# Mutating a nanobody against a Rhizobium DUF982 protein

The starting design is a 122-residue nanobody that uses all three CDR loops and part of its framework to sit against a DUF982 domain-containing protein from Rhizobium. All structures and binding effects described here are computed predictions, not measurements.

Target sequence: MSAIGWLVVLVERNQAVYIIASAEDALDLLFSDWPVNSGLPFILAMEACGGAATGAVTEEEAQFAFLAAAMDARVPFDFPK

Starting nanobody: QVQLVETGGGLVQAGGSLRLSCAASGNISDANALGWYRQAPGKQRELVAAIVKDDRALYADSVQGRFTISRDNAKNAVYLQMNSLTPEDTAVYFCNAGLVFSLIDTDWADYWGQGTQVTVSS

Computed backbone of the complex, before any changes:
Amino acid sequence: MSAIGWLVVLVERNQAVYIIASAEDALDLLFSDWPVNSGLPFILAMEACGGAATGAVTEEEAQFAFLAAAMDARVPFDFPK
Amino acid sequence: QVQLVETGGGLVQAGGSLRLSCAASGNISDANALGWYRQAPGKQRELVAAIVKDDRALYADSVQGRFTISRDNAKNAVYLQMNSLTPEDTAVYFCNAGLVFSLIDTDWADYWGQGTQVTVSS
């Protein structure tokens, strides 16, 4: 159900839970409902997730950048069992 | 809540190795992800490695193949094995935890210790 190289991640924002199964899903969340709009981890995540959509970046690289941004912004996440 | 304290830094020559340790005051088996970060002078703190709940490790491209993150739940410890070090790896290294979200109230601990200095000379 997830993109190749992407581990499905559950992300909590404002009491809602998002299922993030690809760099595209991650980019959508970063763009629409992220607690910050600046800072290096956020910018790198936007760039990597956008680059994965065009094939310039692997899904694995994009996932690392996304998780780094979530940890930096204190956005809770978990992995499905 | 979990507090993490870093040790194992030092001065090494380029090409050398170090193993960093991060001791936890609580139960790290509940952490969703544990990460090693570094901060070089004048730069922002960056994540370099993370280990997630099922022990899958994720690495920044700059350290992939040279660094290995691991954890030992019995010792409440997280490790970073650093090989093939270069001067660009010089930084203060920190460990920190991502918190598992819960349907029940969860205290989020936001703790950064002093870190441990790694200096790689050429």

Numbering runs sequentially along each chain and follows no antibody scheme. Binder L47, L58 and A60 gather around F64 on a target helix. Binder N32, A33 and V52 meet the target loop spanning F77 to F79, while binder R56 lies against target L7. In CDR3, F101 reaches target L10, E12 and P76 to D78, and D110 forms a salt bridge with target R74.

Each trial mutates the parent, meaning the best design so far.

## Trial 1: Y59M

Is Y59M favourable for binding?

Result: It is predicted to be neutral. Tyrosine at this CDR2 position only grazes target F64, and methionine does likewise, so the aromatic ring seems to add little. The parent keeps Y59.

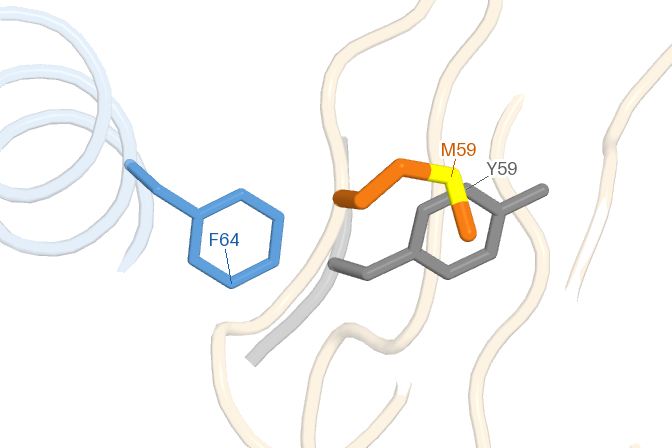
Y59M beside target F64, with the old side chain gray, the new one orange and target residues blue. The close-ups each come from a single predicted structure, whose polar contacts are dashed; a bond that most other predictions lack is treated as absent in the text.

## Trial 2: A33G

Would you regret ordering A33G?

Result: Probably, as predicted binding gets worse. A33 in CDR1 rests against target F77, and with glycine the complex cannot be placed confidently. Losing the methyl group may both remove that contact and loosen the backbone. A33 stays.

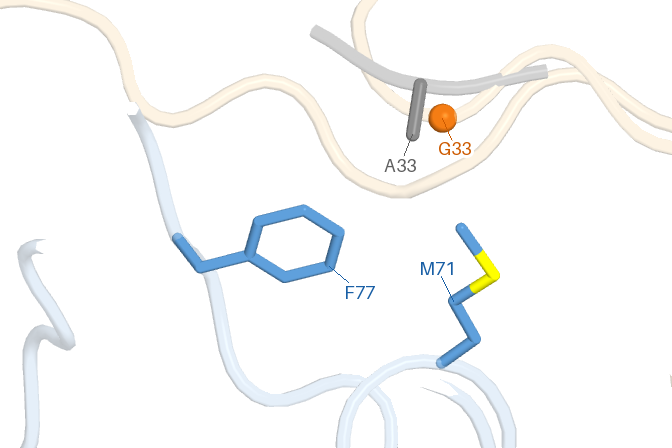
A33G with target M71 and F77.

## Trial 3: R56G

Is binding preserved with R56G?

Result: No, it is predicted to fall. R56 in CDR2 leans on target L7, while the glycine variant has no reliable pose. Arginine's long aliphatic stem can cover a leucine, which may be what glycine lacks. R56 stays.

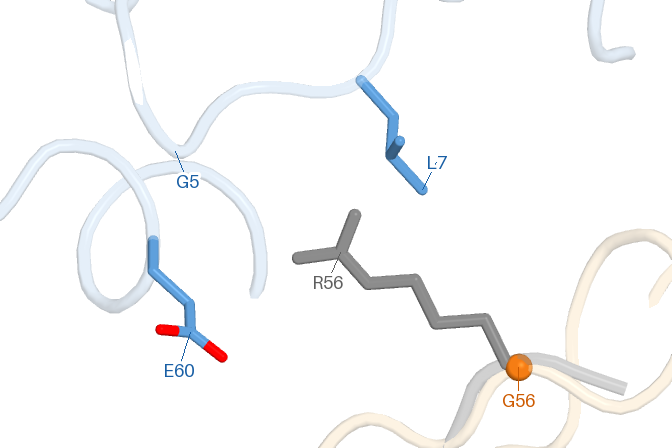
R56G with target G5, L7 and E60.

## Trial 4: L99T and D110N

Do L99T and D110N together give tighter, looser or the same binding?

Result: Looser, in the prediction. In the parent's CDR3, L99 brushes target P76 and F77, and D110 pairs with target R74. The variant's placement is uncertain. Neutral asparagine cannot form a salt bridge, a plausible cause, but the two mutations cannot be separated here. Neither is kept.

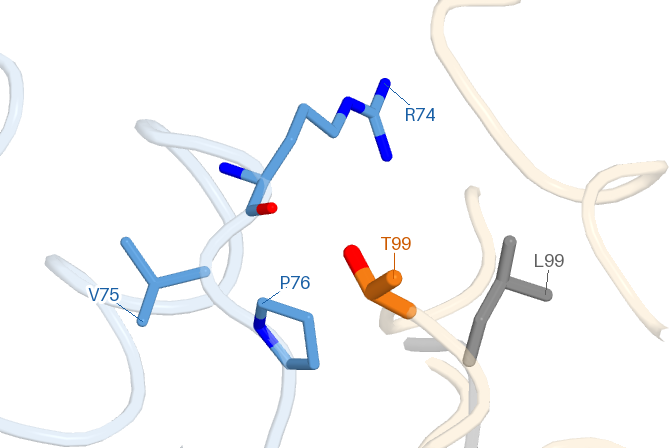
L99T with target R74, V75 and P76.

## Trial 5: V52F

Does V52F tighten or loosen binding?

Result: Seemingly neither, as modelled. V52 in CDR2 contacts target F79, and phenylalanine also reaches target L67 and F77. The pose shifts, bringing binder A33 against target M71 but taking binder F101 off target L10 and E12. Gains and losses may cancel. The parent keeps V52.

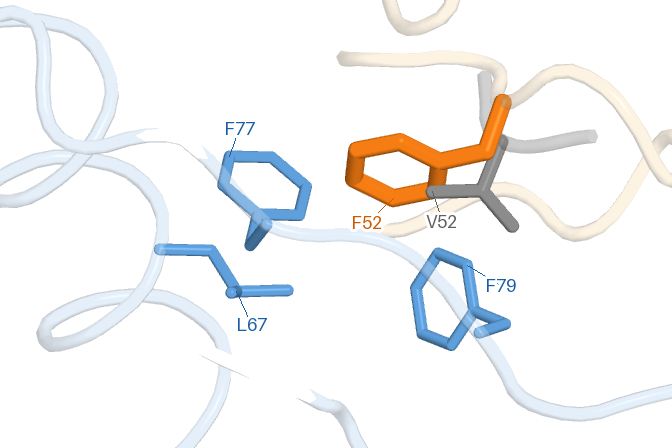
V52F with target L67, F77 and F79.

## Trial 6: D110S

What happens to binding with D110S?

Result: It is expected to deteriorate. Serine is short and uncharged, so it cannot replace the salt bridge to target R74, and no dependable pose emerges. Together with trial 4, this suggests that the negative charge matters. D110 stays.

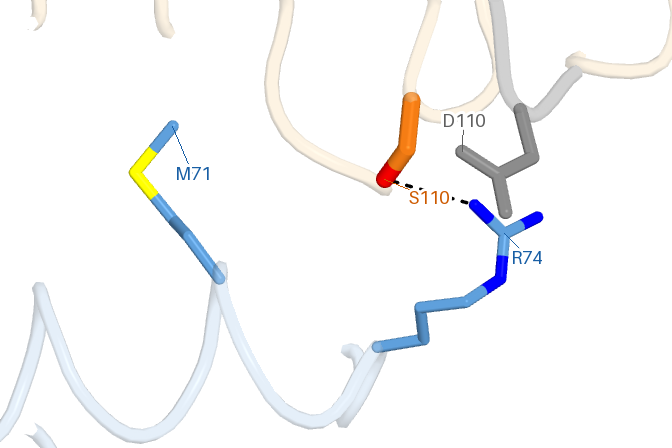
D110S with target M71 and R74.

## Trial 7: W108A

Is W108A a favourable change?

Result: No, it is predicted to be unfavourable. W108 in CDR3 makes no consistent target contact in this parent, yet the alanine variant lacks a trustworthy pose. The contacts do not explain this, although the large ring might support the loop's shape. W108 stays.

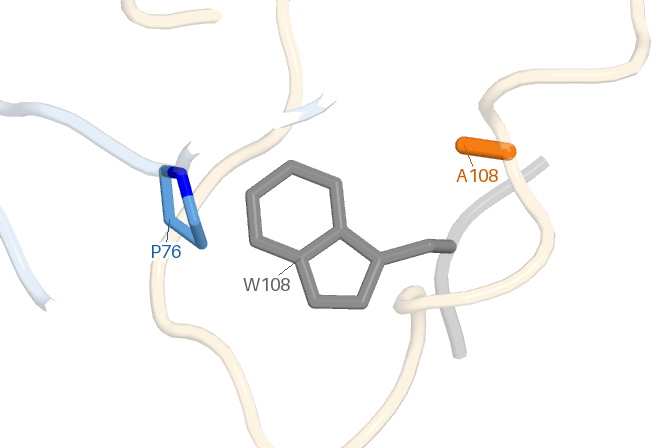
W108A laid onto the earlier design's pose, with target P76.

## Trial 8: N96Q and A97G

Would ordering N96Q with A97G be a cause for regret?

Result: Not really, since predicted binding is about unchanged. At the base of CDR3, N96 skims target M71 and R74, whereas glutamine makes no lasting contact. Position 97 just reaches target M71 as either alanine or glycine. Binder F101 loses target F77 without evident cost. Neither mutation is carried forward.

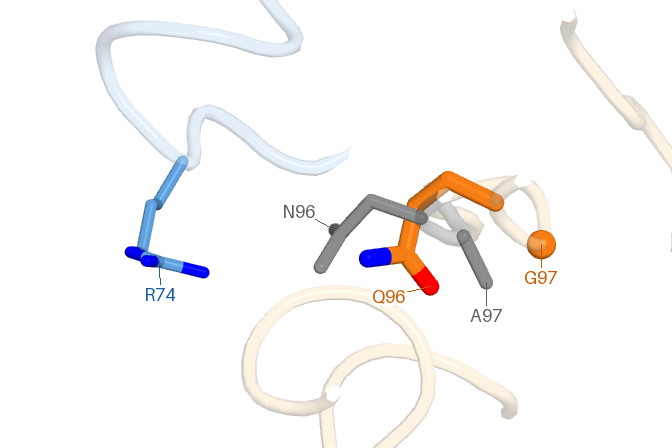
N96Q and A97G with target R74.

## Trial 9: W108F

Does binding survive W108F?

Result: Yes, it is predicted to be essentially preserved. Neither ring touches the target consistently. Since phenylalanine is tolerated and alanine is not, bulk or aromatic character may help organise CDR3. The parent keeps W108.

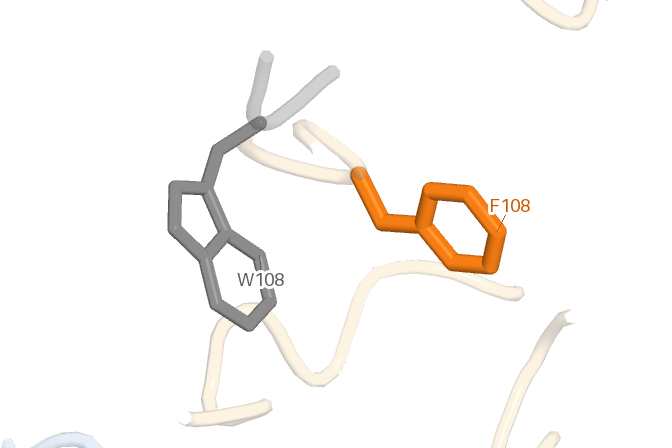
W108F, with the old binder laid onto the new pose and no target residue close enough to draw.

## Trial 10: G98L

What is the verdict on G98L: tighter, looser or the same?

Result: Tighter, by prediction. G98 in CDR3 hardly reaches target M71, while leucine settles against target F77, plausibly covering exposed hydrophobic surface.

The pose also shifts. Binder Q44 gains a hydrogen bond to the backbone of target L40, and binder K53 meets target F79 and hydrogen-bonds to the backbone of target P80. Binder F101 leaves target L10, E12 and F77. The benefit may therefore reflect the whole rearrangement. G98L joins the parent.

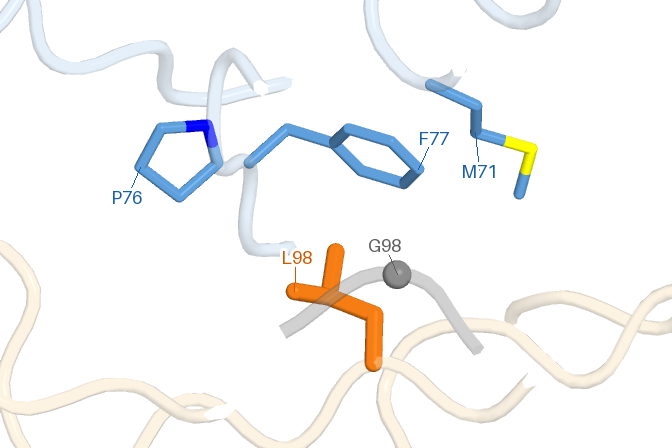
G98L with target M71, P76 and F77.

## Trial 11: V52I

With V52I, is binding tightened or loosened?

Result: Tightened, by the look of the prediction. Isoleucine keeps valine's contact with target F79 and adds target L7 and L67. One extra carbon seems to fill this hydrophobic space without the pose shift that phenylalanine caused in an earlier parent. V52I is carried forward.

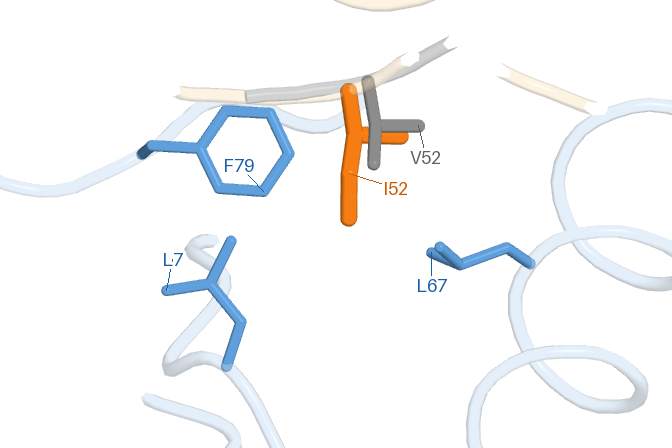
V52I with target L7, L67 and F79.

## Trial 12: K53G

How does binding respond to K53G?

Result: It is expected to improve. K53 in CDR2 lies against target F79 and hydrogen-bonds to the backbone of target P80. Glycine gives up both interactions and only brushes target L7 and F79, while binder L98 gains target P76. Removing the side chain may relieve crowding or let the loop bend more comfortably. K53G enters the parent.

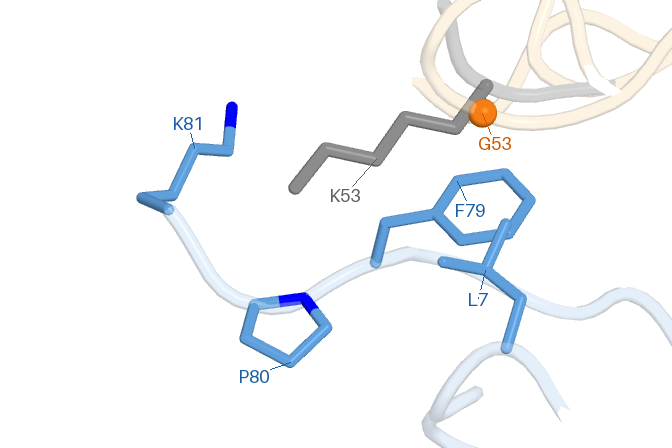
K53G with target L7, F79, P80 and K81.

## Trial 13: L58F

Does L58F favour binding?

Result: No, it is predicted to be strongly unfavourable. L58 in CDR2 fits against E60 and F64 of the target helix, whereas phenylalanine retains only F64. Binder R56 gains a salt bridge to target E60, but binder L98 loses target M71. The broad, flat ring may seat poorly on the helix and disturb packing further away. L58 stays.

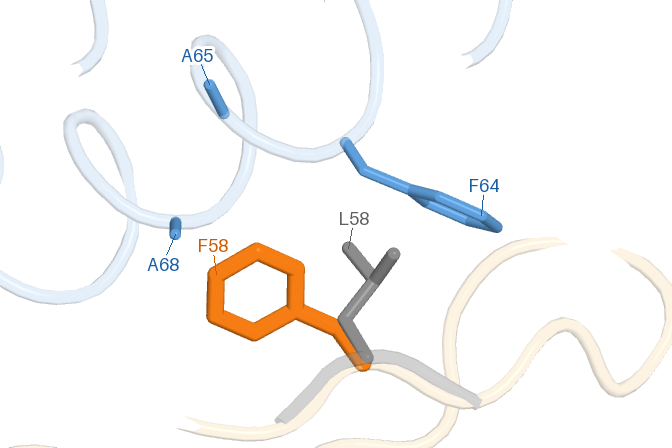
L58F, with the old binder laid onto the new pose, near target F64, A65 and A68.

## Trial 14: D54E and T106G

Would you regret ordering D54E with T106G?

Result: No, the pair improves predicted binding. Position 54 in CDR2 has no regular target contact with either acidic residue. T106 in CDR3 grazes target E12, a touch that glycine loses, and binder I52 slips off target F79. These contacts do not account for the gain, and neither mutation can be credited alone. Both pass into the parent.

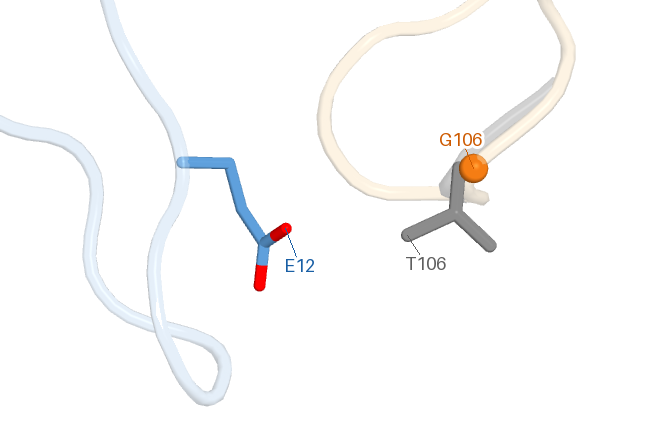
T106G with target E12.

## Trial 15: L58I

Is binding maintained with L58I?

Result: No, modelled binding is reduced. Isoleucine keeps target F64 but loses target E60, as phenylalanine did. It matches leucine in size but branches nearer the backbone, which suggests that this site needs a particular shape as well as hydrophobicity. L58 stays.

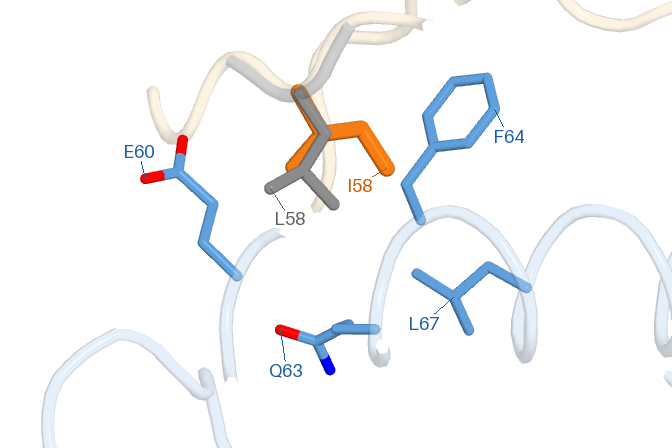
L58I with target E60, Q63, F64 and L67.

## Trial 16: G53L

Is binding tighter, looser or the same with G53L?

Result: Much looser, in the prediction. Leucine presses on target L7 and F79, which glycine only skims, and neighbouring binder I52 trades target F77 for F79. Both lysine and leucine thus fare worse than glycine despite making fuller contact. The loop probably needs the room or backbone freedom that glycine allows. G53 stays.

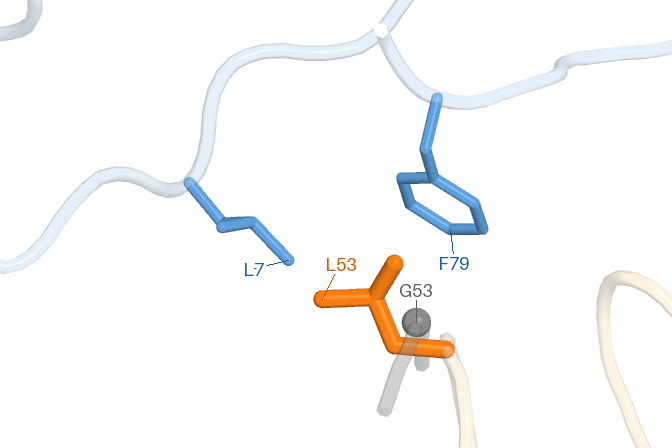
G53L with target L7 and F79.

## Trial 17: I52V and W108Y

Do I52V and W108Y together tighten or loosen binding?

Result: They are predicted to loosen it sharply. I52 contacts target L7, L67 and F77, while valine contacts L67 and F79. W108 by now rests on target R74 and P76, and tyrosine keeps only P76. Binder Y37 gains target M71, but binder N32, L58 and L98 lose target F79, F64 and M71 respectively.

Two smaller side chains may leave the interface underfilled. Trial 11 also favours isoleucine over valine, but each mutation's share here is unknown. Neither is kept.

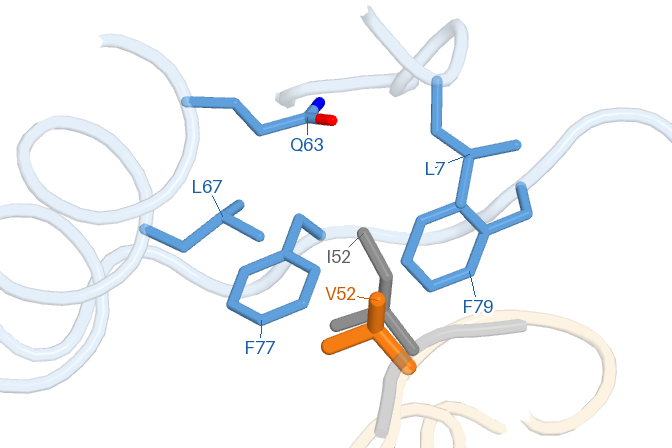
I52V with target L7, Q63, L67, F77 and F79.

## The final design

The best design comes from trial 14 and carries V52I, K53G, D54E, G98L and T106G. It is predicted to bind far better than the start, with a confidently modelled interface.

Final nanobody: QVQLVETGGGLVQAGGSLRLSCAASGNISDANALGWYRQAPGKQRELVAAIIGEDRALYADSVQGRFTISRDNAKNAVYLQMNSLTPEDTAVYFCNALLVFSLIDGDWADYWGQGTQVTVSS

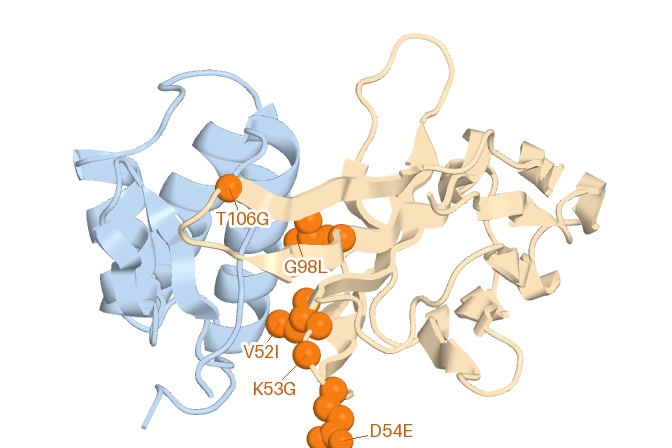
The whole final complex, with the target pale blue, the binder pale orange and side chains that differ from the start as orange spheres.

## What this target wants from a binder

The predictions favour well-fitted aliphatic side chains over the target's hydrophobic surface. Binder I52 bridges target L7, L67 and F77, and binder L98 covers target M71, P76 and F77. Binder L58 suits target E60 and F64, with L47 and A60 also flanking F64. Binder A33 and R56 are worth retaining against target F77 and L7.

Around this core, the predictions favour an acidic residue at binder position 110 to pair with target R74, a large aromatic at 108, and glycine at 53. The final model also has binder N32 hydrogen-bonding to target D78 and the F77 backbone, and binder L103 lying across target L10 to E12, though no trial tests either position.

The predictions argue against glycine at binder positions 33 or 56, losing the charge at 110, alanine at 108, phenylalanine or isoleucine at 58, and lysine or leucine at 53. Added contact appears to help only where the side chain fits without unsettling its neighbours.